The target is the MarR family EPS-associated transcriptional regulator from Litorivicinus lipolyticus.

Target sequence: MIPEDSQYQVLELIRDKSDLTQREMAQKLGLTLGKTHYSLKALVEAGWIRAERFARSENKSGYIYVLTPTGVAERLSLAARLLARKREEFDKLSLEIRALEGRLDRDGRS

Starting antibody Fv, with VH and VL each numbered sequentially: VH: QVQLQESGAEVMKPGASVKISCKATGYSIEFHAIEWVKQRPGHGLEWIGEIFPFTGQTYYNEKFKGKATFTADTSSNTAYMQLSSLTSEDSAVYYCARLDGAIDYWGQGTTLTVSS VL: DIELTQSPATLSVTPGDSVSLSCRASQSIGNNLHWYQQKSHESPRLLIKYASQLESGIPSRFSGSGSGTDFTLSINSVETEDFGMYFCQQGKKDPLTFGGGTKLEIK

In silico complex, binder last:
């Protein structure tokens, strides 16, 4: 399985823009076509997304990607885990900032 | 230089099966669906169905369900169509073709002759 | 199934003539109509996609128009290389279907 940050980015993109091809996704993610393909394949194999035929009157027909019900649930679970990690990083950074503020206060009196 | 190269002409007996190959060069078959089309003299073009090699999803024209079976081998960049229980009605030229909105690249065609 | 009716079945013309080929769908397909050329003993070649979009590498004498149910392929000043069969194809709904074709032949 690909890294969780990459999983989340791809699932968010699909949720937000359900009419993208692999090439269009690569462009929006800033990834190579090969890396995008690998990520999509992993998510399809996990059952979190599926390809769906899409007919249009004006733009294109072909395959687009949609979240499955499992993919919706897993995106939320990924979001929760990423949030927890970001909170931990924030707490650590907050302590570092307070320590620097204390040192500047002490050193400035001299 | 997208190119689709089909296997060569086949002469078959009624009741046999045949497997037609479609090798793509210039792109990965995982990026586009492959359409299969039948052409008989005086009957025009008939869509047999489609495979999306990325997911393995297949869609068949109801007329060809049970007759045609699609597979793909992404490691060799090749799609396949098997036709079973051949009859004289299956004598035709068969095309594989790439879907990109429209059908933008076609194989050279595989002529199948079914005769006793 | 969506039926595509092409007319006329045969057009006999002299090089330099301008022609129009008709394709009519049995129900609305928006602009999801594509045109192909097929010369004798060759595979089809995409000319026009989505009713009016000229495919890269196709001469500008080809143009397409229409939407809904009525579509036209126009060839301005037919050249000798243009003789052959022309098919329309709808991509809106499975099964994908083709028109019966129009044969463009030298008079």
């Amino acid at each position: 399985m690909i890294p969780e940050d990459s999983q989340y980015q791809v699932l968010e993109l699909i949720r937000d823009k359900s009419d993208l091809t692999q090439r269009e996704m690569a462009q929006k993610l800033g990834l190579t076509l090969g890396k995008t393909h690998y990520s999509l394949k992993a998510l399809v194999e996990a059952g979190w997304i599926r390809a769906e035929r899409f007919a249009r009157s004006e733009n294109k027909s072909g395959y687009i990607y949609v979240l499955t019900p499992t993919g919706v649930a897993e995106r939320l679970s990924l979001a929760a885990r990423l949030l927890a990690r970001k909170r931990e990083e924030f707490d650590k950074l907050s302590l570092e900032i307070r320590a620097l503020e204390g040192r500047l206060d002490r050193d400035g009196r001299s | 230089q997208v190119q689709l190269q089909e296997s060569g002409a086949e002469v078959m007996k009624p009741g046999a099966s045949v497997k037609i190959s479609c090798k793509a060069t210039g792109y990965s078959i995982e990026f586009h669906a492959i359409e299969w089309v039948k052409q008989r003299p005086g009957h025009g073009l008939e869509w047999i169905g489609e495979i999306f090699p990325f997911t393995g999803q297949t869609y068949y024209n109801e007329k060809f369900k049970g007759k045609a079976t699609f597979t793909a081998d992404t490691s060799s960049n090749t799609a396949y169509m098997q036709l079973s229980s051949l009859t004289s009605e299956d004598s035709a030229v068969y095309y594989c073709a790439r879907l990109d909105g429209a059908i933008d690249y076609w194989g050279q065609g595989t002529t199948l002759t079914v005769s006793s | 199934d969506i039926e595509l009716t092409q007319s006329p079945a045969t057009l006999s013309v002299t090089p330099g003539d301008s022609v129009s080929l008709s394709c009519r769908a049995s129900q609305s397909i928006g602009n999801n109509l594509h045109w192909y050329q097929q010369k004798s003993h060759e595979s089809p070649r995409l000319l026009i996609k989505y009713a009016s979009q000229l495919e890269s590498g196709i001469p500008s004498r080809f143009s397409g128009s229409g939407s809904g149910t009525d579509f036209t392929l126009s060839i301005n000043s037919v050249e000798t290389e243009d003789f052959g069969m022309y098919f329309c194809q709808q991509g809106k709904k499975d099964p994908l279907t083709f028109g019966g074709g129009t044969k463009l032949e030298i008079k």

Every structure and binding outcome here comes from computation rather than experiment.

## Candidate 1: VH F54W

In the VH F54W variant, the antibody's predicted hold on the target is weaker. The swap replaces a phenyl ring in CDR-H2 with a bulkier indole. Neither the starting design nor this candidate can be placed reliably on the target, so there are no contacts to explain the decline. The starting design remains the parent, meaning the best design so far, on which the next candidate is built.

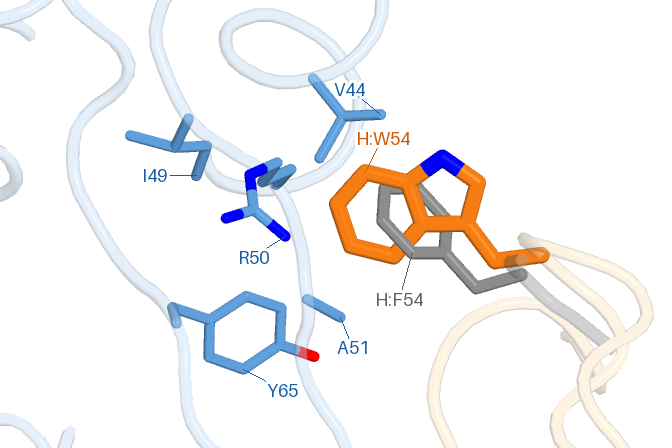
VH F54W near target Val44, Ala51 and Tyr65, with the old binder laid onto the new pose, the old side chain in gray, the new one in orange and target residues in blue. Here and below, any dashes link polar atoms that lie close in one sampled model; the discussion ignores those that don't recur across predictions.

## Candidate 2: VH S28D, F52Y and T55V

The variant with VH S28D, F52Y and T55V looks, in the predictions, like a worse binder than the parent. It adds a negative charge to CDR-H1, while in CDR-H2 it gives the ring at position 52 a hydroxyl and trades the hydroxyl at 55 for a methyl. The binding geometry is still uncertain, and no single swap can be blamed. None is carried forward.

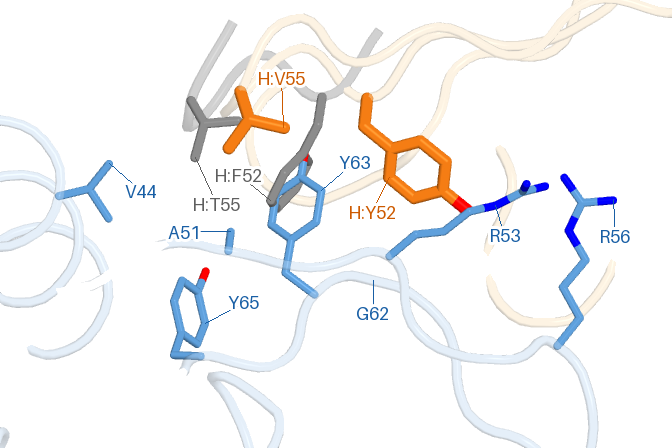
VH F52Y and T55V, with target residues including Val44, Ala51, Arg53 and Tyr63.

## Candidate 3: VH E30G and VL G30E

I'd call VH E30G with VL G30E a predicted loser for binding the target. CDR-H1 gives up an acidic side chain for flexible glycine, and CDR-L1 does the reverse. Either swap could alter the shape of its loop, but without a dependable model of the complex the cause stays open. The parent is unchanged.

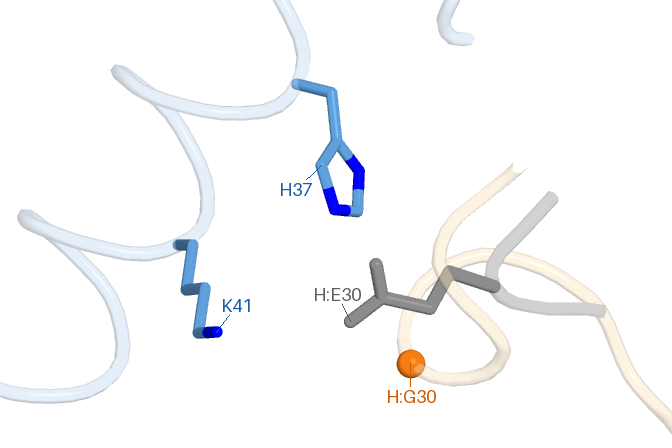
VH E30G, shown with target His37 and Lys41.

## Candidate 4: VH E30L and L99I, VL N31P

Introduce VH E30L and L99I along with VL N31P, and what you get is a decline in predicted binding. Leucine makes VH position 30 hydrophobic, isoleucine moves a branch closer to the CDR-H3 backbone, and proline restricts CDR-L1 while removing a backbone NH. This candidate also finds no convincing position on the target, so contacts cannot separate these effects. All three swaps are dropped.

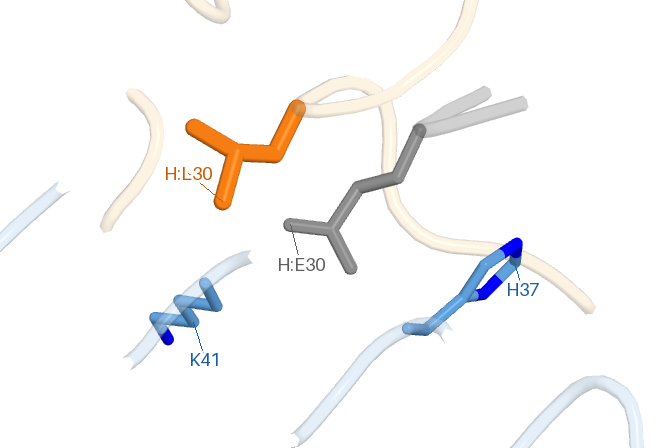
VH E30L, shown with target His37 and Lys41.

## Candidate 5: VH S28D

With VH S28D alone, the antibody's modelled hold on the target is stronger. The complex now takes on a defined arrangement, in which VH Asp28 of CDR-H1 just grazes His37 on a target helix.

So faint a contact hardly explains the gain, though the added negative charge may suit a surface that also carries target Lys41. Since S28D helps by itself, the decline in candidate 2 probably involves F52Y, T55V or both. A useful swap can be hidden by its companions. This candidate becomes the parent.

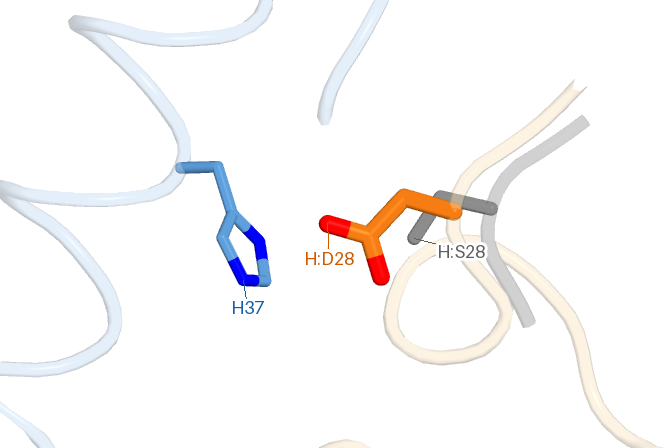
VH S28D beside target His37.

## Candidate 6: VH F52V and VL Y50F

The variant pairing VH F52V with VL Y50F looks like a poorer predicted binder than the parent. In the parent, VH Phe52 of CDR-H2 rests against the target's strand residues Ala51 and Tyr63, and VL Tyr50 of CDR-L2 leans on Asn59 in a target loop. After the swaps, the antibody's placement becomes uncertain again.

Valine may be too short to fill the space of the VH ring, or the lost VL hydroxyl may matter beside a polar loop. The pairing leaves both readings possible, and neither swap is kept.

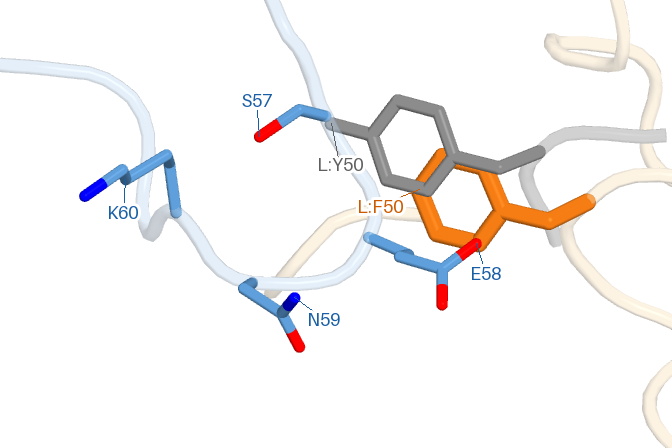
VL Y50F, with target Ser57, Glu58, Asn59 and Lys60.

## Candidate 7: VH F31M, H32F and F54L

I'd call VH F31M, H32F and F54L together a predicted winner. In CDR-H1, Met31 keeps the packing that Phe31 has on target Leu33 and His37, though not on Gln22. VH His32 has no consistent partner, whereas Phe32 settles against target Leu33. In CDR-H2, Phe54 contacts target His37, Leu40, Lys41, Val44 and Tyr65, and the smaller Leu54 retains only Lys41 and Tyr65.

The effects spread. VH Asp100 gains a salt bridge to target Arg23, VL Asn31 gains a main-chain hydrogen bond with the backbone of target Glu58, and VL Asn32 bonds to the backbone of target Lys60. VH Glu30 loses its hydrogen bond and packing with target His37.

Better hydrophobic cover for target Leu33, with less bulk at VH 31 and 54, may let both chains sit more favorably. The credit belongs to the group, and all three swaps enter the parent.

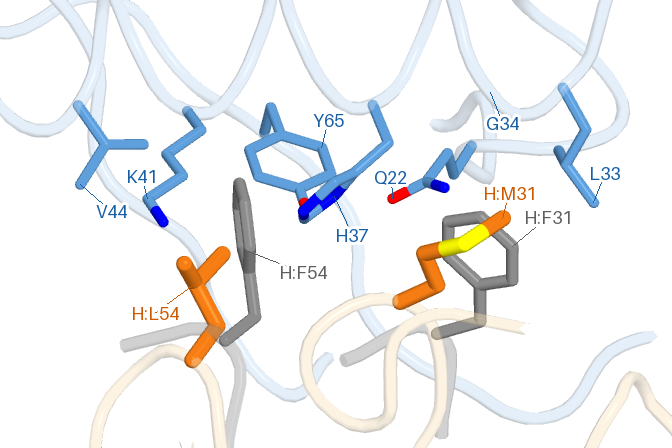
VH F54L and F31M, with target residues including Leu33, His37, Lys41 and Tyr65.

## Candidate 8: VH F32Y and Y59D

Introduce VH F32Y and Y59D, and the result is a steep fall in computed binding. The parent sets VH Phe32 against target Leu33 and VH Tyr59, in CDR-H2, against target Arg53. The candidate has no trustworthy bound arrangement.

A hydroxyl may be costly to bury beside leucine. Aspartate might seem a natural partner for arginine, but it lacks the reach and broad face of a tyrosine ring. Either swap could be responsible, and the parent stands.

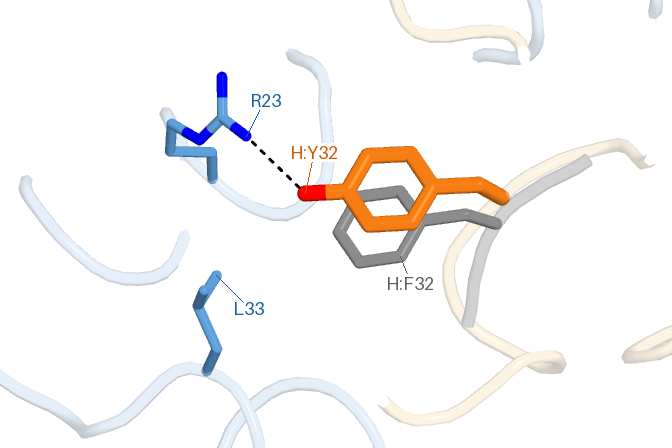
VH F32Y, with target Arg23 and Leu33.

## Candidate 9: VH A33Y, F52I and R98G

In the variant carrying VH A33Y, F52I and R98G, the expected hold on the target is far weaker. In the parent, VH Ala33 of CDR-H1 and VH Phe52 both lie against target Tyr63, while VH Arg98 of CDR-H3 sits near the similarly charged target Arg23. With the swaps, the complex is no longer well defined.

Removing that repulsion sounds helpful, but glycine may also loosen CDR-H3. Tyrosine could crowd the space that alanine occupies, and isoleucine cannot reproduce a flat aromatic surface. These are inferences about a combined change, which is discarded.

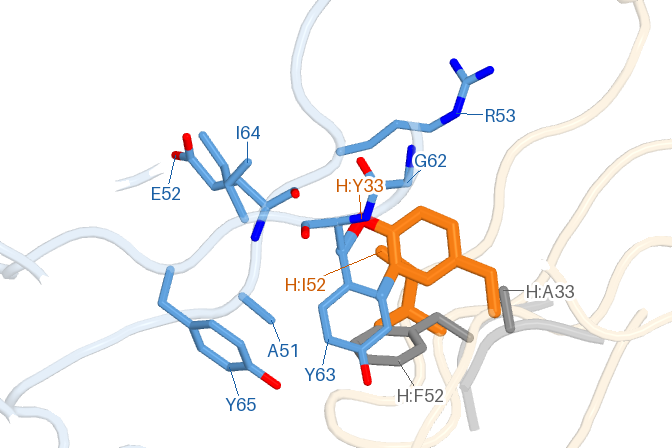
VH A33Y and F52I, with target residues including Ala51, Arg53 and Tyr63.

## Candidate 10: VH F52N and D100E

As modelled, the VH F52N and D100E variant looks like a worse binder than the parent. VH Asn52 still meets target Tyr63 but loses the contact that phenylalanine makes with Ala51. In CDR-H3, Glu100 preserves the salt bridge to target Arg23 and adds packing against it.

The visible loss is therefore at VH 52. Tyrosine, valine, isoleucine and asparagine have each appeared there in a losing candidate, which suggests a preference for phenylalanine, although none is tested alone. The parent keeps Phe52 and Asp100.

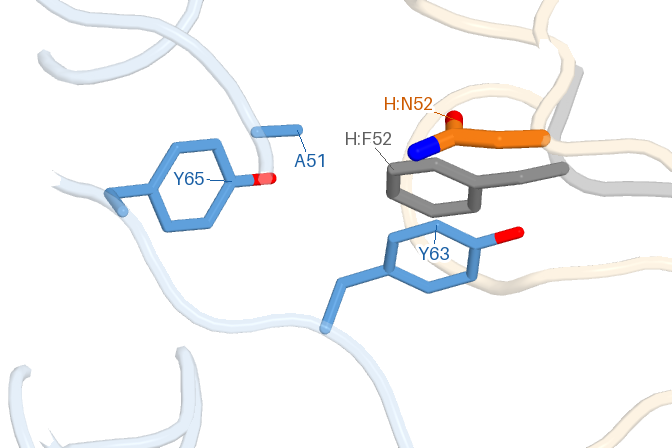
VH F52N, with target Ala51, Tyr63 and Tyr65.

## Candidate 11: VL K92Y and K93S

I'd call VL K92Y with K93S a winner for predicted binding. In the parent's CDR-L3, Lys92 only brushes target Arg56, Ser57 and Glu58, and Lys93 makes no lasting contact. Tyr92 lies along that same stretch of target loop and forms a backbone-to-backbone hydrogen bond with Arg56, which Ser93 touches lightly. Elsewhere, VH Leu54 loses its packing on target Tyr65.

The ring plausibly gives the loop a surface to rest on, and removing the lysines may ease repulsion near target Arg56. Both swaps are carried forward.

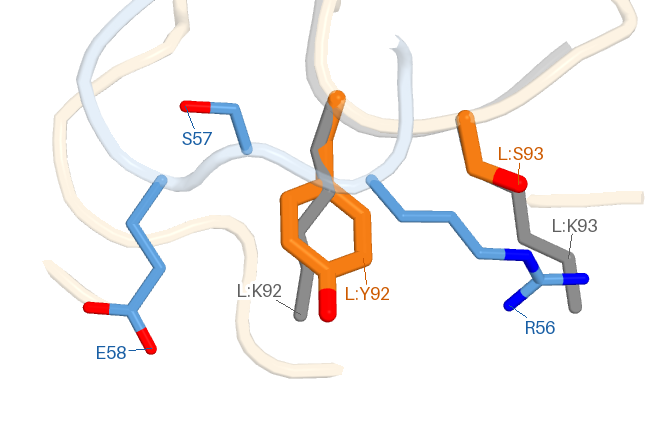
VL K92Y and K93S, with target Arg56, Ser57 and Glu58.

## Candidate 12: VH E30T and VL N31S

Introduce VH E30T and VL N31S, and you get an improvement in modelled binding. VH Glu30 packs against target Lys41 and forms a salt bridge with it, whereas Thr30 hydrogen-bonds to target His37. VH Asp28 takes over the bridge to Lys41, and VH Leu54 gains packing on target Val44 and Tyr65. In CDR-L1, Ser31 gives up asparagine's contact with target Asn59 but keeps the backbone bond to Glu58.

Removing a salt bridge can be affordable when a neighbor replaces it. Threonine also offers a hydroxyl that the earlier glycine and leucine lack, though those came with other swaps and without VH Asp28. This pair joins the parent, with their separate contributions unresolved.

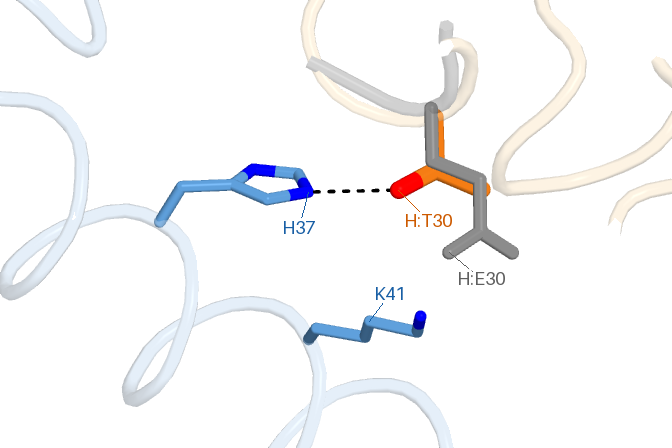
VH E30T, with target His37 and Lys41.

## Candidate 13: VL D94N

In the VL D94N variant, the predicted hold on the target is essentially unchanged. Asp94 of CDR-L3 forms a salt bridge with target Arg53, while the neutral, similarly sized Asn94 makes only glancing contact. The bridge seems to add little overall, perhaps because VH Glu50 also pairs with that arginine. With no gain to keep, the parent retains Asp94.

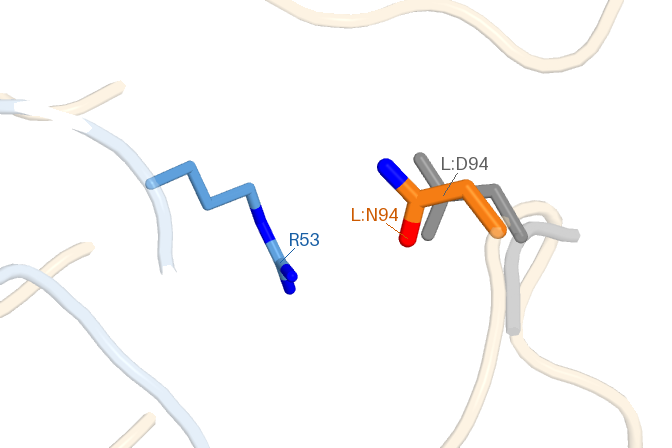
VL D94N beside target Arg53.

## Candidate 14: VH T55M and Q57V, VL S28N

The variant with VH T55M and Q57V plus VL S28N looks like a weaker binder than the parent in the computation. In CDR-H2, Thr55 skims target Val44 and Ala51, and Met55 presses on both as well as Arg50. VH Gln57 lightly touches target Ala51 and Tyr63, and Val57 packs against Tyr63. In CDR-L1, Asn28 loses serine's marginal contact with target Glu58.

The contacts do not explain the decline, since packing increases. More contact alone is thus a poor guide to a better design, and these swaps are left behind.

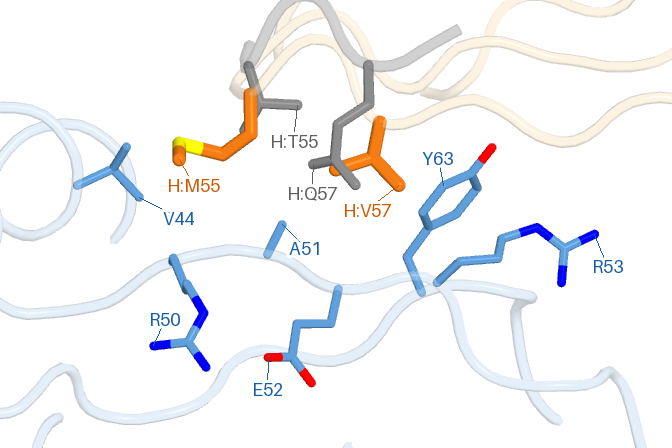
VH T55M and Q57V, with target residues including Val44, Arg50, Ala51 and Tyr63.

## Candidate 15: VH R98N and G101S, VL D94E

I'd call VH R98N and G101S with VL D94E a heavy loser for predicted binding. In CDR-H3, Asn98 removes the like charge near target Arg23, and Ser101 loses glycine's slight touch on target Ser61. Neither new residue finds a steady partner. VL Glu94 forms its salt bridge with target Arg56, where Asp94 pairs with Arg53.

The surrounding contacts reorganize too. VH Glu35 and Glu50 pair with target Arg56, and VH Ala33 meets target Phe54. VH Glu50 loses its packing and salt bridge with target Arg53, along with its hydrogen bond to target Tyr63. Because candidate 13 suggests the VL 94 bridge is dispensable, this wider disruption is the likelier cause, though the swap that triggers it is unknown. The parent stays.

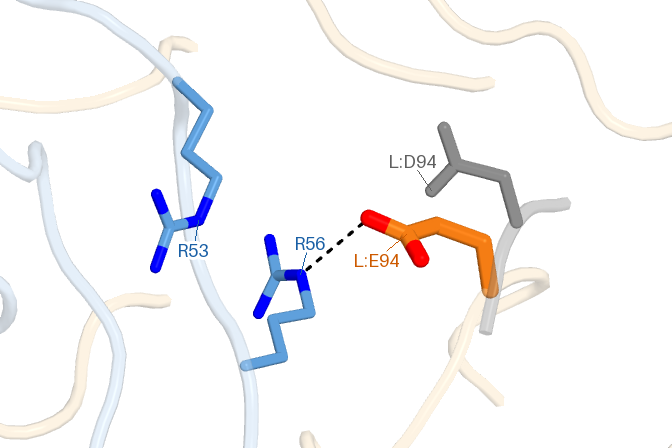
VL D94E, with target Arg53 and Arg56.

## The resulting design

The best design overall is candidate 12, carrying VH S28D, E30T, F31M, H32F and F54L with VL N31S, K92Y and K93S. It is predicted to bind far better than the starting design, and its modelled interface is moderately confident.

Final sequence: VH: QVQLQESGAEVMKPGASVKISCKATGYDITMFAIEWVKQRPGHGLEWIGEIFPLTGQTYYNEKFKGKATFTADTSSNTAYMQLSSLTSEDSAVYYCARLDGAIDYWGQGTTLTVSS VL: DIELTQSPATLSVTPGDSVSLSCRASQSIGSNLHWYQQKSHESPRLLIKYASQLESGIPSRFSGSGSGTDFTLSINSVETEDFGMYFCQQGYSDPLTFGGGTKLEIK

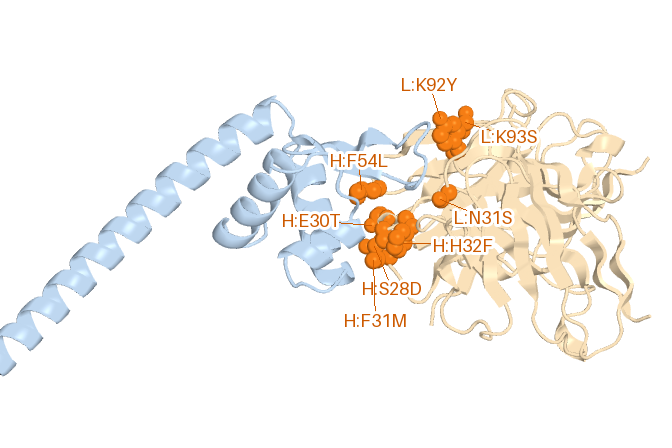
The whole final complex, with the target in pale blue, the antibody in pale orange and side chains that differ from the start as orange spheres.

## What this target wants

Along the target's helices, the predictions favor hydrophobic packing flanked by short polar or acidic side chains. VH Met31 and Phe32 cover target Leu33, and a medium-sized VH Leu54 fits against target Lys41, Val44 and the nearby strand residue Tyr65. VH Thr30 hydrogen-bonds to target His37, while VH Asp28 and Asp100 pair with target Lys41 and Arg23, respectively. Of the retained swaps, only S28D shows its benefit alone.

On the strands, the favored designs surround target Tyr63 with aromatic VH Phe52 and Tyr59, keep VH 33 small, and use acidic VH Glu50 to link target Arg53 and Tyr63. VL 94 accepts either aspartate or asparagine.

The target loop from Arg56 to Ser61 is held largely through hydrogen bonds involving backbone atoms. Here the predictions favor small or polar residues at VL Ser31, Asn32 and Gly91, with VL Tyr50 and Tyr92 supplying rings to pack against.

The predictions argue against tryptophan at VH 54. Less directly, since the swaps come in groups, they discourage replacing VH Phe52 or Tyr59, adding a hydroxyl at VH 32, enlarging VH 33, and making VH 55 and 57 more hydrophobic. Both candidates that replace VH Arg98 fare far worse despite its awkward charge, so the predictions favor preserving the surrounding arrangement over repairing a contact that merely looks unfavorable.